# Editing a nanobody against the antitoxin HicB

An aspartate sits on a helix of the bacterial antitoxin HicB, where two loops of our starting nanobody meet it. Around it lie several glutamates, some nonpolar side chains and the edge of a β-strand.

Here is the target: MKDVMYYKGYYGSVHFDADELIFHGKIEFIRALVSYEATDAKGLKNAFEEAVTDYLETCQAEGIEPETPFKGSLNIRLGQELHRKIAVAAQQKHVSINKFISETLNKAVNED

And here is the starting nanobody: QVQLQESGGGLVQPGGSLRLSCAASGFTSSISRMYWVRQAPGEGREWVSVIYVRSGTTYYADSVKGRFTIARDNVKNTLYLLMDSLKSDDTAVYYCAAAPRIVLGGEPRLHWGQGTQVTVSS

Every structure and every change in binding we discuss is a computer prediction, with nothing measured at the bench. Each mutant is made from the template, meaning the best design so far, and compared with it. Residues are numbered sequentially along each chain, with no antibody numbering scheme.

## 1. R33N

We begin in the binder's CDR1 with R33N, which is computed to be unfavorable. The arginine has no consistent partner on the target, yet with asparagine the nanobody cannot be placed reliably. The contacts do not explain this, and we keep the starting design.

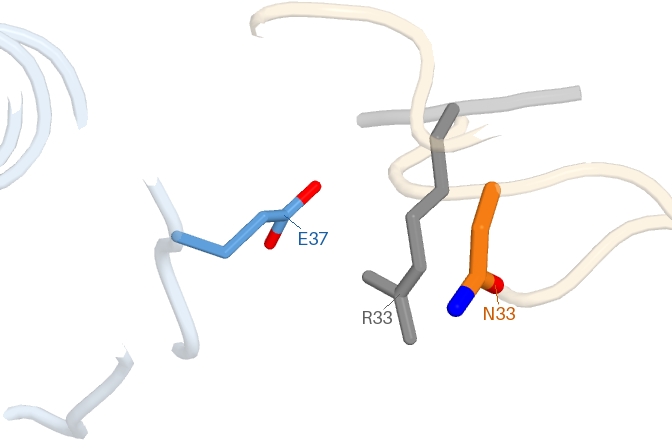
R33N is shown near target E37, with the old side chain gray, the new one orange and the target blue. Dashes in these pictures mark polar contacts in a single prediction; a bond that most other predictions lack is treated as absent in the text.

## 2. I102N

In CDR3, I102N is computed to be unfavorable. The isoleucine rests against target V34, D54 and Y55, where strand meets helix. The mutant has no dependable pose to inspect, but a polar amide is probably a poor substitute for hydrocarbon between a valine and an aromatic ring.

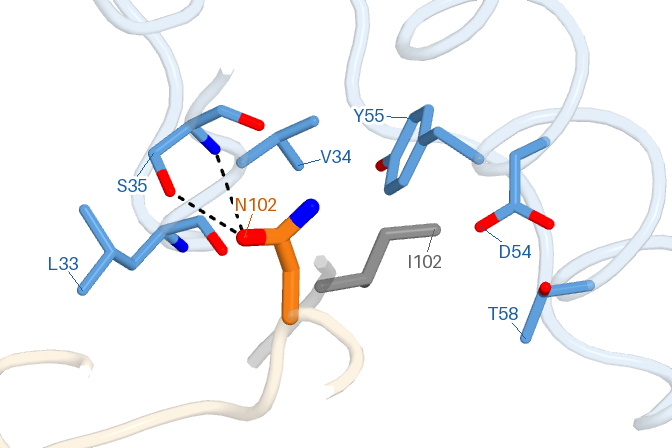
I102N is shown among target L33, V34, S35, D54, Y55 and T58.

## 3. R54T and L104K

Together, R54T in CDR2 and L104K in CDR3 are computed to be unfavorable. In the template, binder R54 forms a salt bridge with target E50, while binder L104 leans on target Y55 and E62. The mutant's placement is uncertain. Losing a charge pair could hurt, as could putting a charge against the tyrosine, and we cannot separate the two.

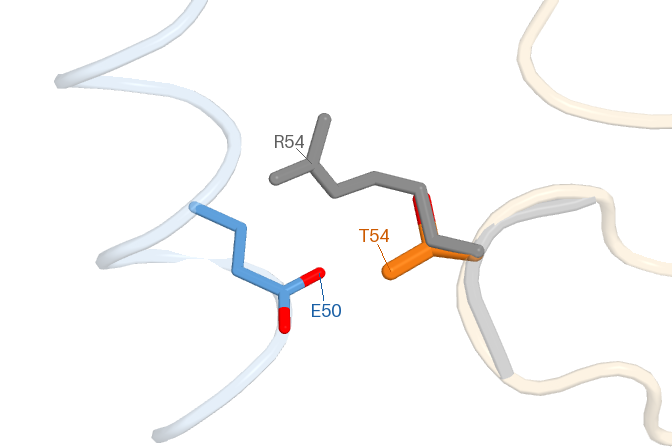
R54T appears beside target E50, with the mutant laid onto the earlier design's pose.

## 4. V103F

The CDR3 edit V103F is computed to be favorable. Valine and phenylalanine both make a backbone-to-backbone hydrogen bond with target L33, and both press against that leucine. Since the partner is unchanged, the likely gain is that a broad ring covers the leucine more fully. This mutant becomes the template.

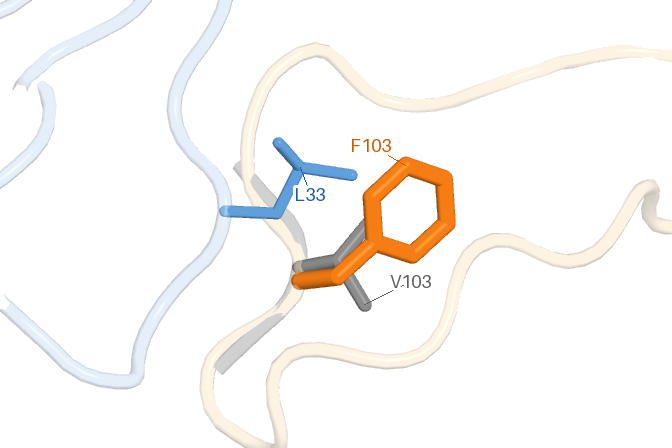
V103F is shown next to target L33.

## 5. Y52R

Y52R, in CDR2, is computed to be strongly unfavorable. The tyrosine donates a hydrogen bond to target E20 and lies against I22 and E37, whereas the arginine mutant finds no reliable pose. A positive charge looks attractive between two glutamates, but this spot seems to prefer a rigid ring with a polar tip.

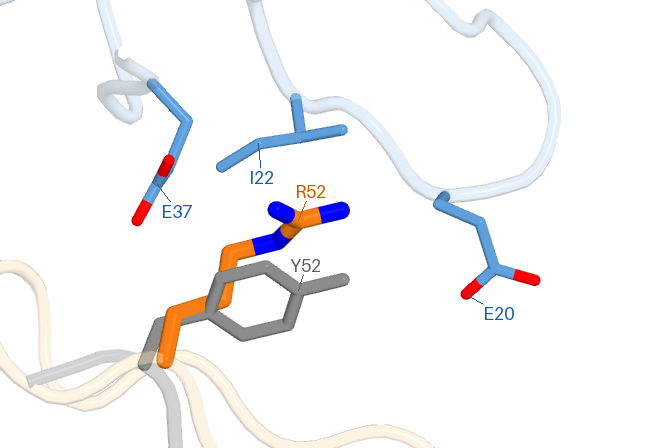
Y52R is shown with target E20, I22 and E37.

## 6. I102F and F103D

Now two CDR3 neighbors change, I102F and F103D, and the result is computed to be very unfavorable. In the template, the isoleucine fits against target V34, D54 and Y55, and the phenylalanine covers target L33. With no trustworthy model of the new complex, we can only suggest crowding at binder position 102, a charge against leucine at 103, or both.

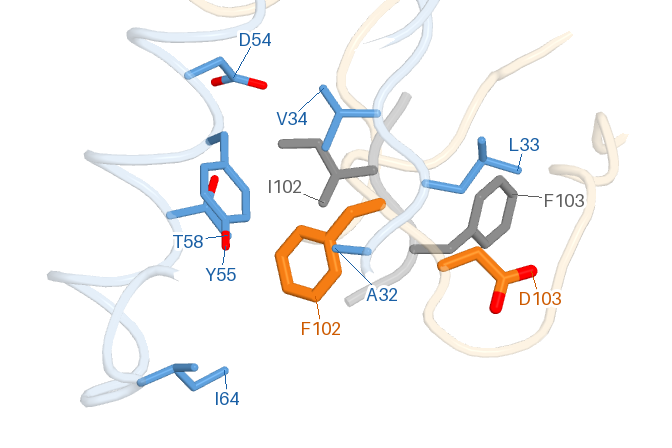
I102F and F103D are shown with nearby target residues, including L33, V34, D54 and Y55.

## 7. R101Y

Staying in CDR3, we find that R101Y is computed to be highly unfavorable. The arginine pairs its backbone with that of target S35, contacts S35 and A51, and forms a salt bridge with D54, the aspartate we opened on. It thus links the target's strand and helix. Tyrosine cannot supply the charge, which may be part of why this mutant has no settled placement.

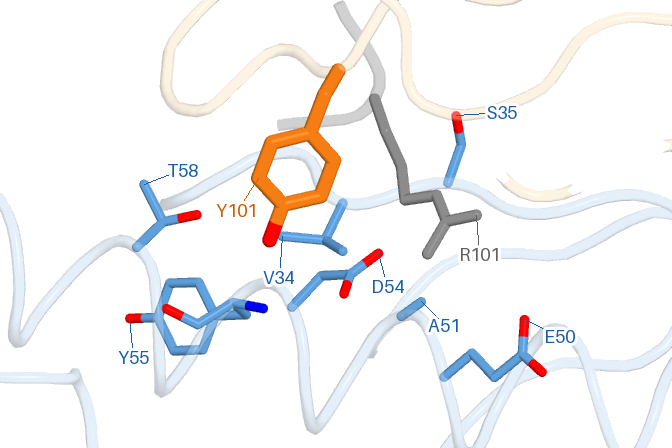
R101Y is shown among target residues including S35, A51 and D54.

## 8. S32G

S32G in CDR1 is computed to be unfavorable by a wide margin. The serine only grazes target S35 and E37, yet without it the pose becomes uncertain. Such faint contacts hardly account for the loss. Glycine may loosen the loop, though that is conjecture.

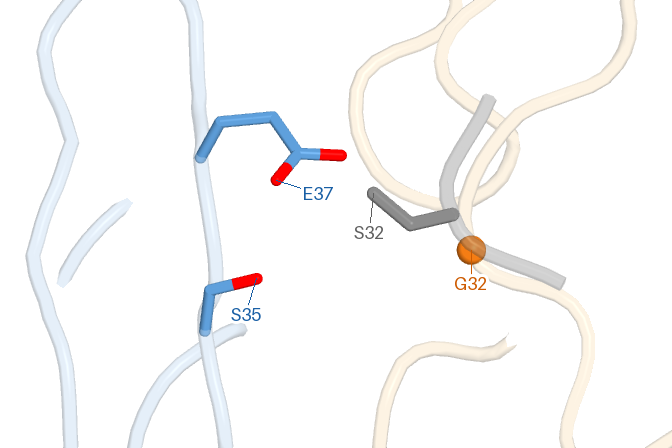
S32G appears beside target S35 and E37.

## 9. F103R

Back in CDR3, F103R is computed to be unfavorable. Arginine keeps both the backbone hydrogen bond and the packing with target L33, although the nanobody adopts a different pose. Its long chain can touch a leucine, but presumably makes a poorer hydrophobic partner than a phenyl ring. The template keeps F103.

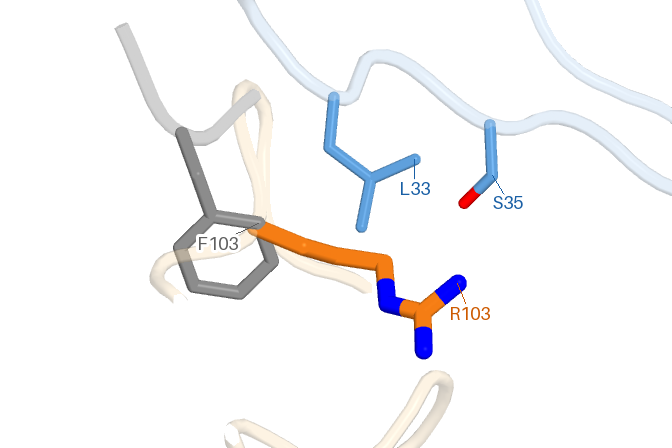
F103R is shown with target L33 and S35.

## 10. A99E

A99E, near the start of CDR3, is computed to be favorable. Neither alanine nor glutamate makes a lasting contact with the target, so the interface offers no explanation for why added negative charge helps against an acidic site. An effect on the loop's own shape is possible. We carry E99 forward alongside F103.

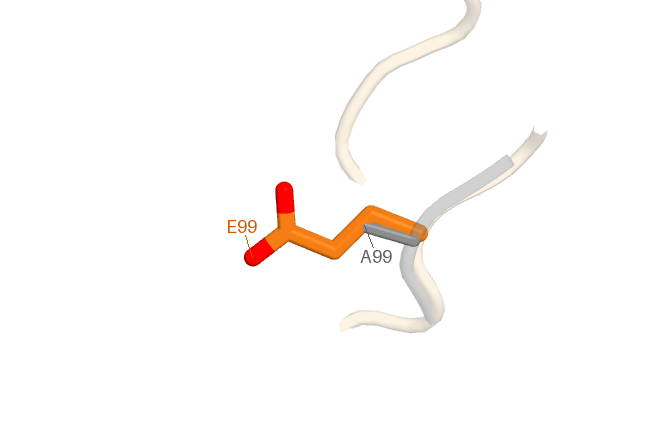
A99E is shown with no target residue close enough to be drawn.

## 11. R54G and F103D

Combining R54G in CDR2 with F103D in CDR3 is computed to be strongly unfavorable. The arginine's salt bridge to target E50 and its contact with A47 vanish, leaving a glycine that just brushes target E37. The new aspartate keeps the backbone bond to target L33 but no longer covers the leucine. Elsewhere, binder R101 gains a backbone hydrogen bond to target S35, and binder S29 loses touch with target T58. Each edit removes a side-chain interaction, so either could contribute.

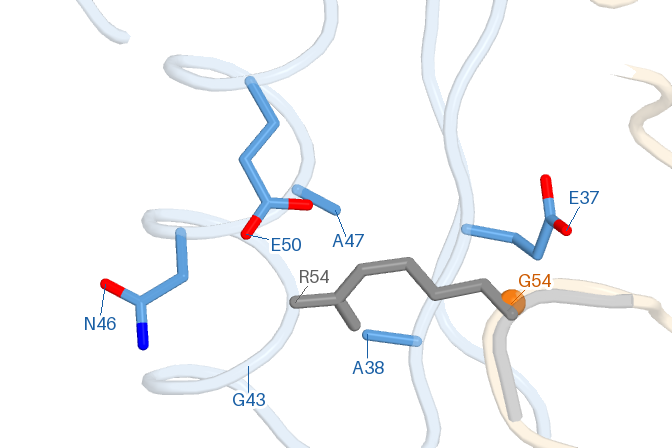
R54G is shown with target residues including E37, A47 and E50.

## 12. G106E

Further along CDR3, G106E is computed to be unfavorable. The glycine skims target R31, A32 and L33, while the glutamate holds no stable contact, even with that arginine nearby. Perhaps the loop needs glycine's small size or backbone freedom to approach here.

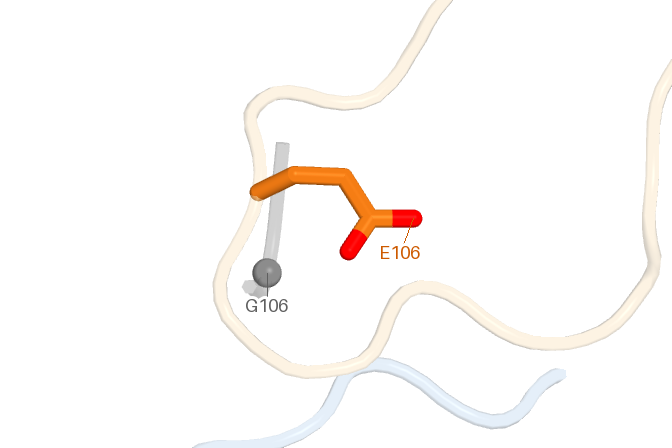
G106E is shown with the old binder laid onto the new pose and no target residue near enough to draw.

## 13. S29R and S32Q

Two CDR1 edits, S29R and S32Q, are together computed to be strongly favorable. At binder position 29, arginine keeps the serine's contact with target T58 and adds a salt bridge to E62. At binder position 32, where serine scarcely reaches target S35, glutamine settles against both S35 and Y36.

The changes spread to CDR2: the backbones of binder R54 and S55 now hydrogen-bond to target E37, and binder Y52 gains packing against target E20. In exchange, hydrogen bonds are lost from binder T28 to target E62, from the binder S30 backbone to target D54, and from binder Y59 to the target E20 backbone. Longer side chains seem to span gaps that serine leaves open, although we cannot assign the credit to either one. Both enter the template.

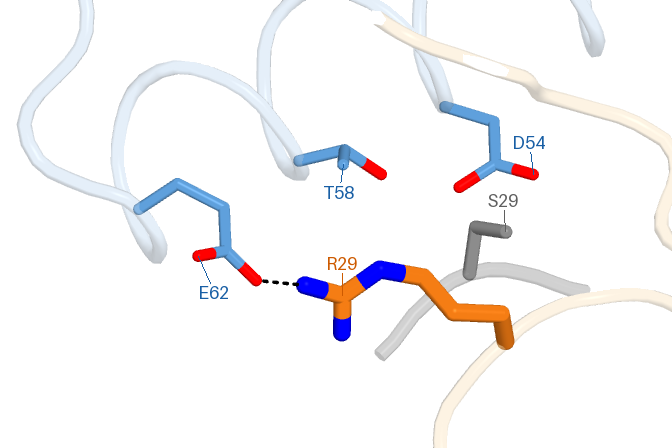
S29R is shown with target D54, T58 and E62.

## 14. Y52R and G105E

The mutant with Y52R in CDR2 and G105E in CDR3 is computed to be very unfavorable. Binder R52 still lies against target I22 and E37 and forms a salt bridge with E37, but gives up the tyrosine's hold on target E20. Binder E105 forms a salt bridge with target R31, replacing the glycine's backbone hydrogen bond.

Meanwhile, binder Q32 trades its packing on target Y36 for contact with E37 and hydrogen bonds to S35 and the Y36 backbone. The backbone bonds from binder R54 and S55 to target E37 disappear. New salt bridges, it seems, need not repay what they displace.

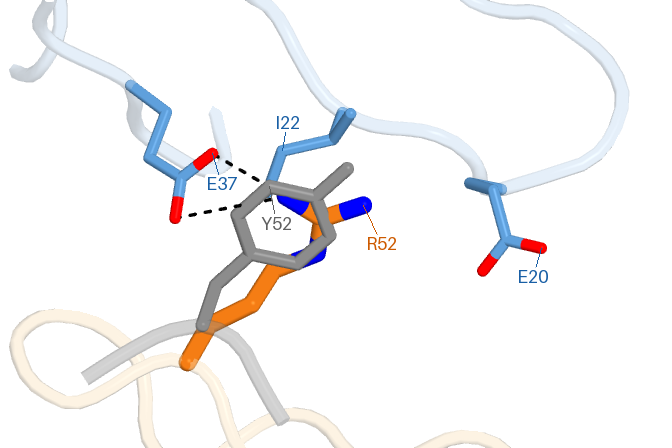
Y52R appears among target E20, I22 and E37.

## 15. Q32T

In CDR1, Q32T is computed to be unfavorable. Where glutamine rests on target S35 and Y36, the shorter threonine makes only glancing contact with S35 and E37. Binder R54 and S55 also lose their backbone bonds to target E37, and S55 comes away from target A38. This suggests that glutamine's reach helps seat the neighboring loop.

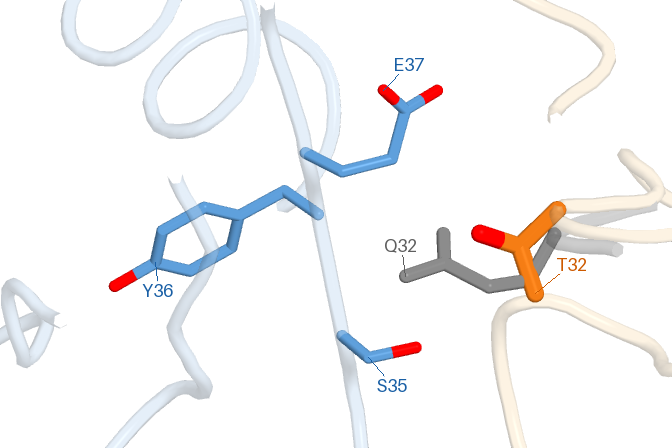
Q32T is shown with target S35, Y36 and E37.

## 16. Q32G

Removing that side chain altogether, with Q32G, is computed to be unfavorable too. Glycine has no persistent target contact, the same CDR2 backbone bonds to target E37 are lost, and binder Y52 stops packing against target E20. A new contact between binder I102 and target T58 apparently does not compensate. We keep the glutamine.

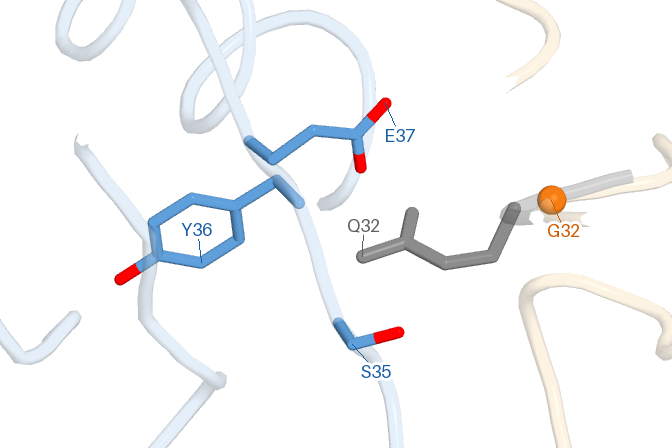
Q32G appears beside target S35, Y36 and E37.

## 17. R101K

R101K in CDR3 is computed to be strongly unfavorable. Lysine preserves the backbone pairing with target S35, the contact with A51 and the salt bridge to D54, but no longer packs against S35. Further away, binder Q32 loses its packing on target Y36, binder Y52 its packing on target E20, and binder R54 its backbone bond to target E37. Binder Y59 regains a bond to the target E20 backbone.

With both tyrosine and lysine faring badly, we can infer that this position depends on arginine's length and flat guanidinium group, and that charge alone is insufficient.

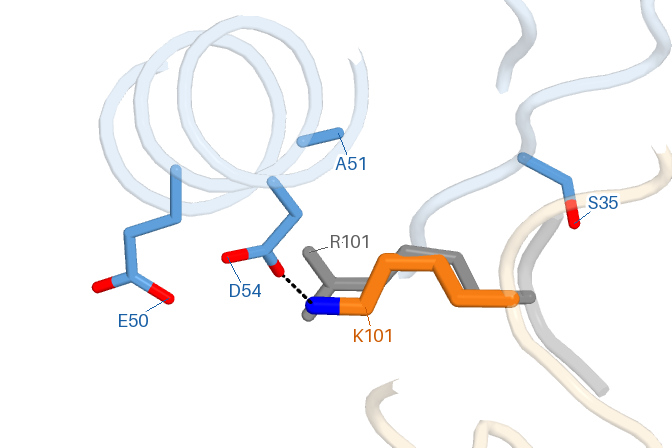
R101K is shown with target S35, E50, A51 and D54.

## 18. V53D

The CDR2 edit V53D is computed to be roughly neutral. Valine and aspartate alike only brush target E37, so this side chain probably contributes little to the interface. The template stays as it is.

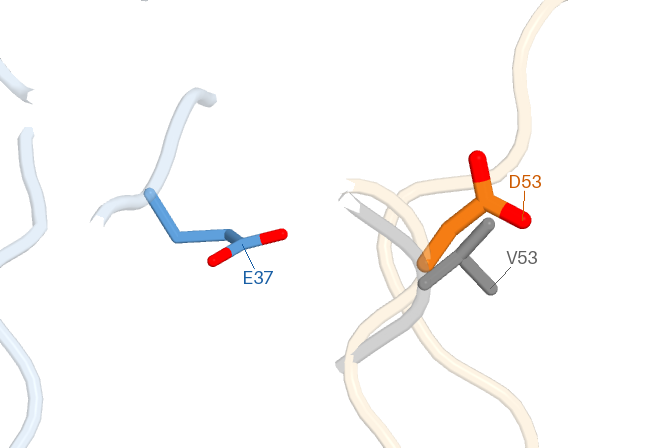
V53D is shown near target E37.

## What this target wants from a binder

The best design overall is mutant 13, which carries S29R, S32Q, A99E and V103F. Its predicted binding is far more favorable than that of the starting design, and its interface is modelled with confidence.

Here is its sequence: QVQLQESGGGLVQPGGSLRLSCAASGFTRSIQRMYWVRQAPGEGREWVSVIYVRSGTTYYADSVKGRFTIARDNVKNTLYLLMDSLKSDDTAVYYCAAEPRIFLGGEPRLHWGQGTQVTVSS

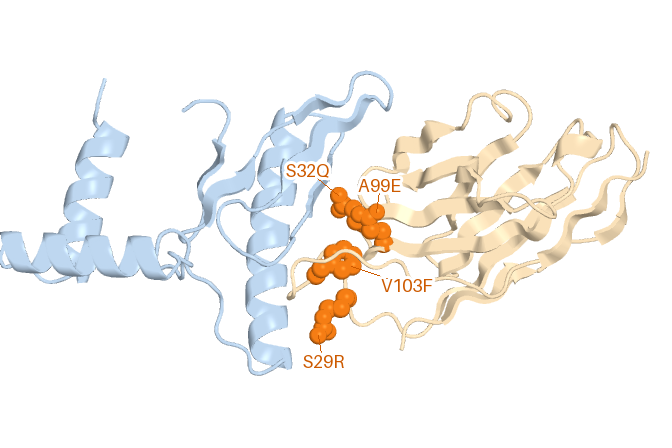
The whole final complex is shown with the target pale blue, the binder pale orange and the side chains that differ from the start as orange spheres.

The predictions favor a CDR3 that pairs its backbone with the target strand at L33 and S35. On that loop they favor arginine specifically at 101, reaching target D54, a nonpolar isoleucine at 102 between strand and helix, and an aromatic ring at 103 over target L33. Glycine at binder position 106 and glutamate at 99 are also preferred, for reasons the contacts leave open.

In CDR1, they favor glutamine at 32, long enough to reach target S35 and Y36. In CDR2, they favor tyrosine at 52 against target E20, I22 and E37. Binder R29 and R54 pair with target E62 and E50 respectively, and binder L104 covers target Y55, though none of these three is tested alone.

The predictions argue against shortening binder position 32, putting polar or charged groups at 102 and 103, and treating lysine as a stand-in for arginine at 101. Acidic as this site is, positive charge appears to suit it only where the side chain also preserves the packing and backbone hydrogen bonds around it.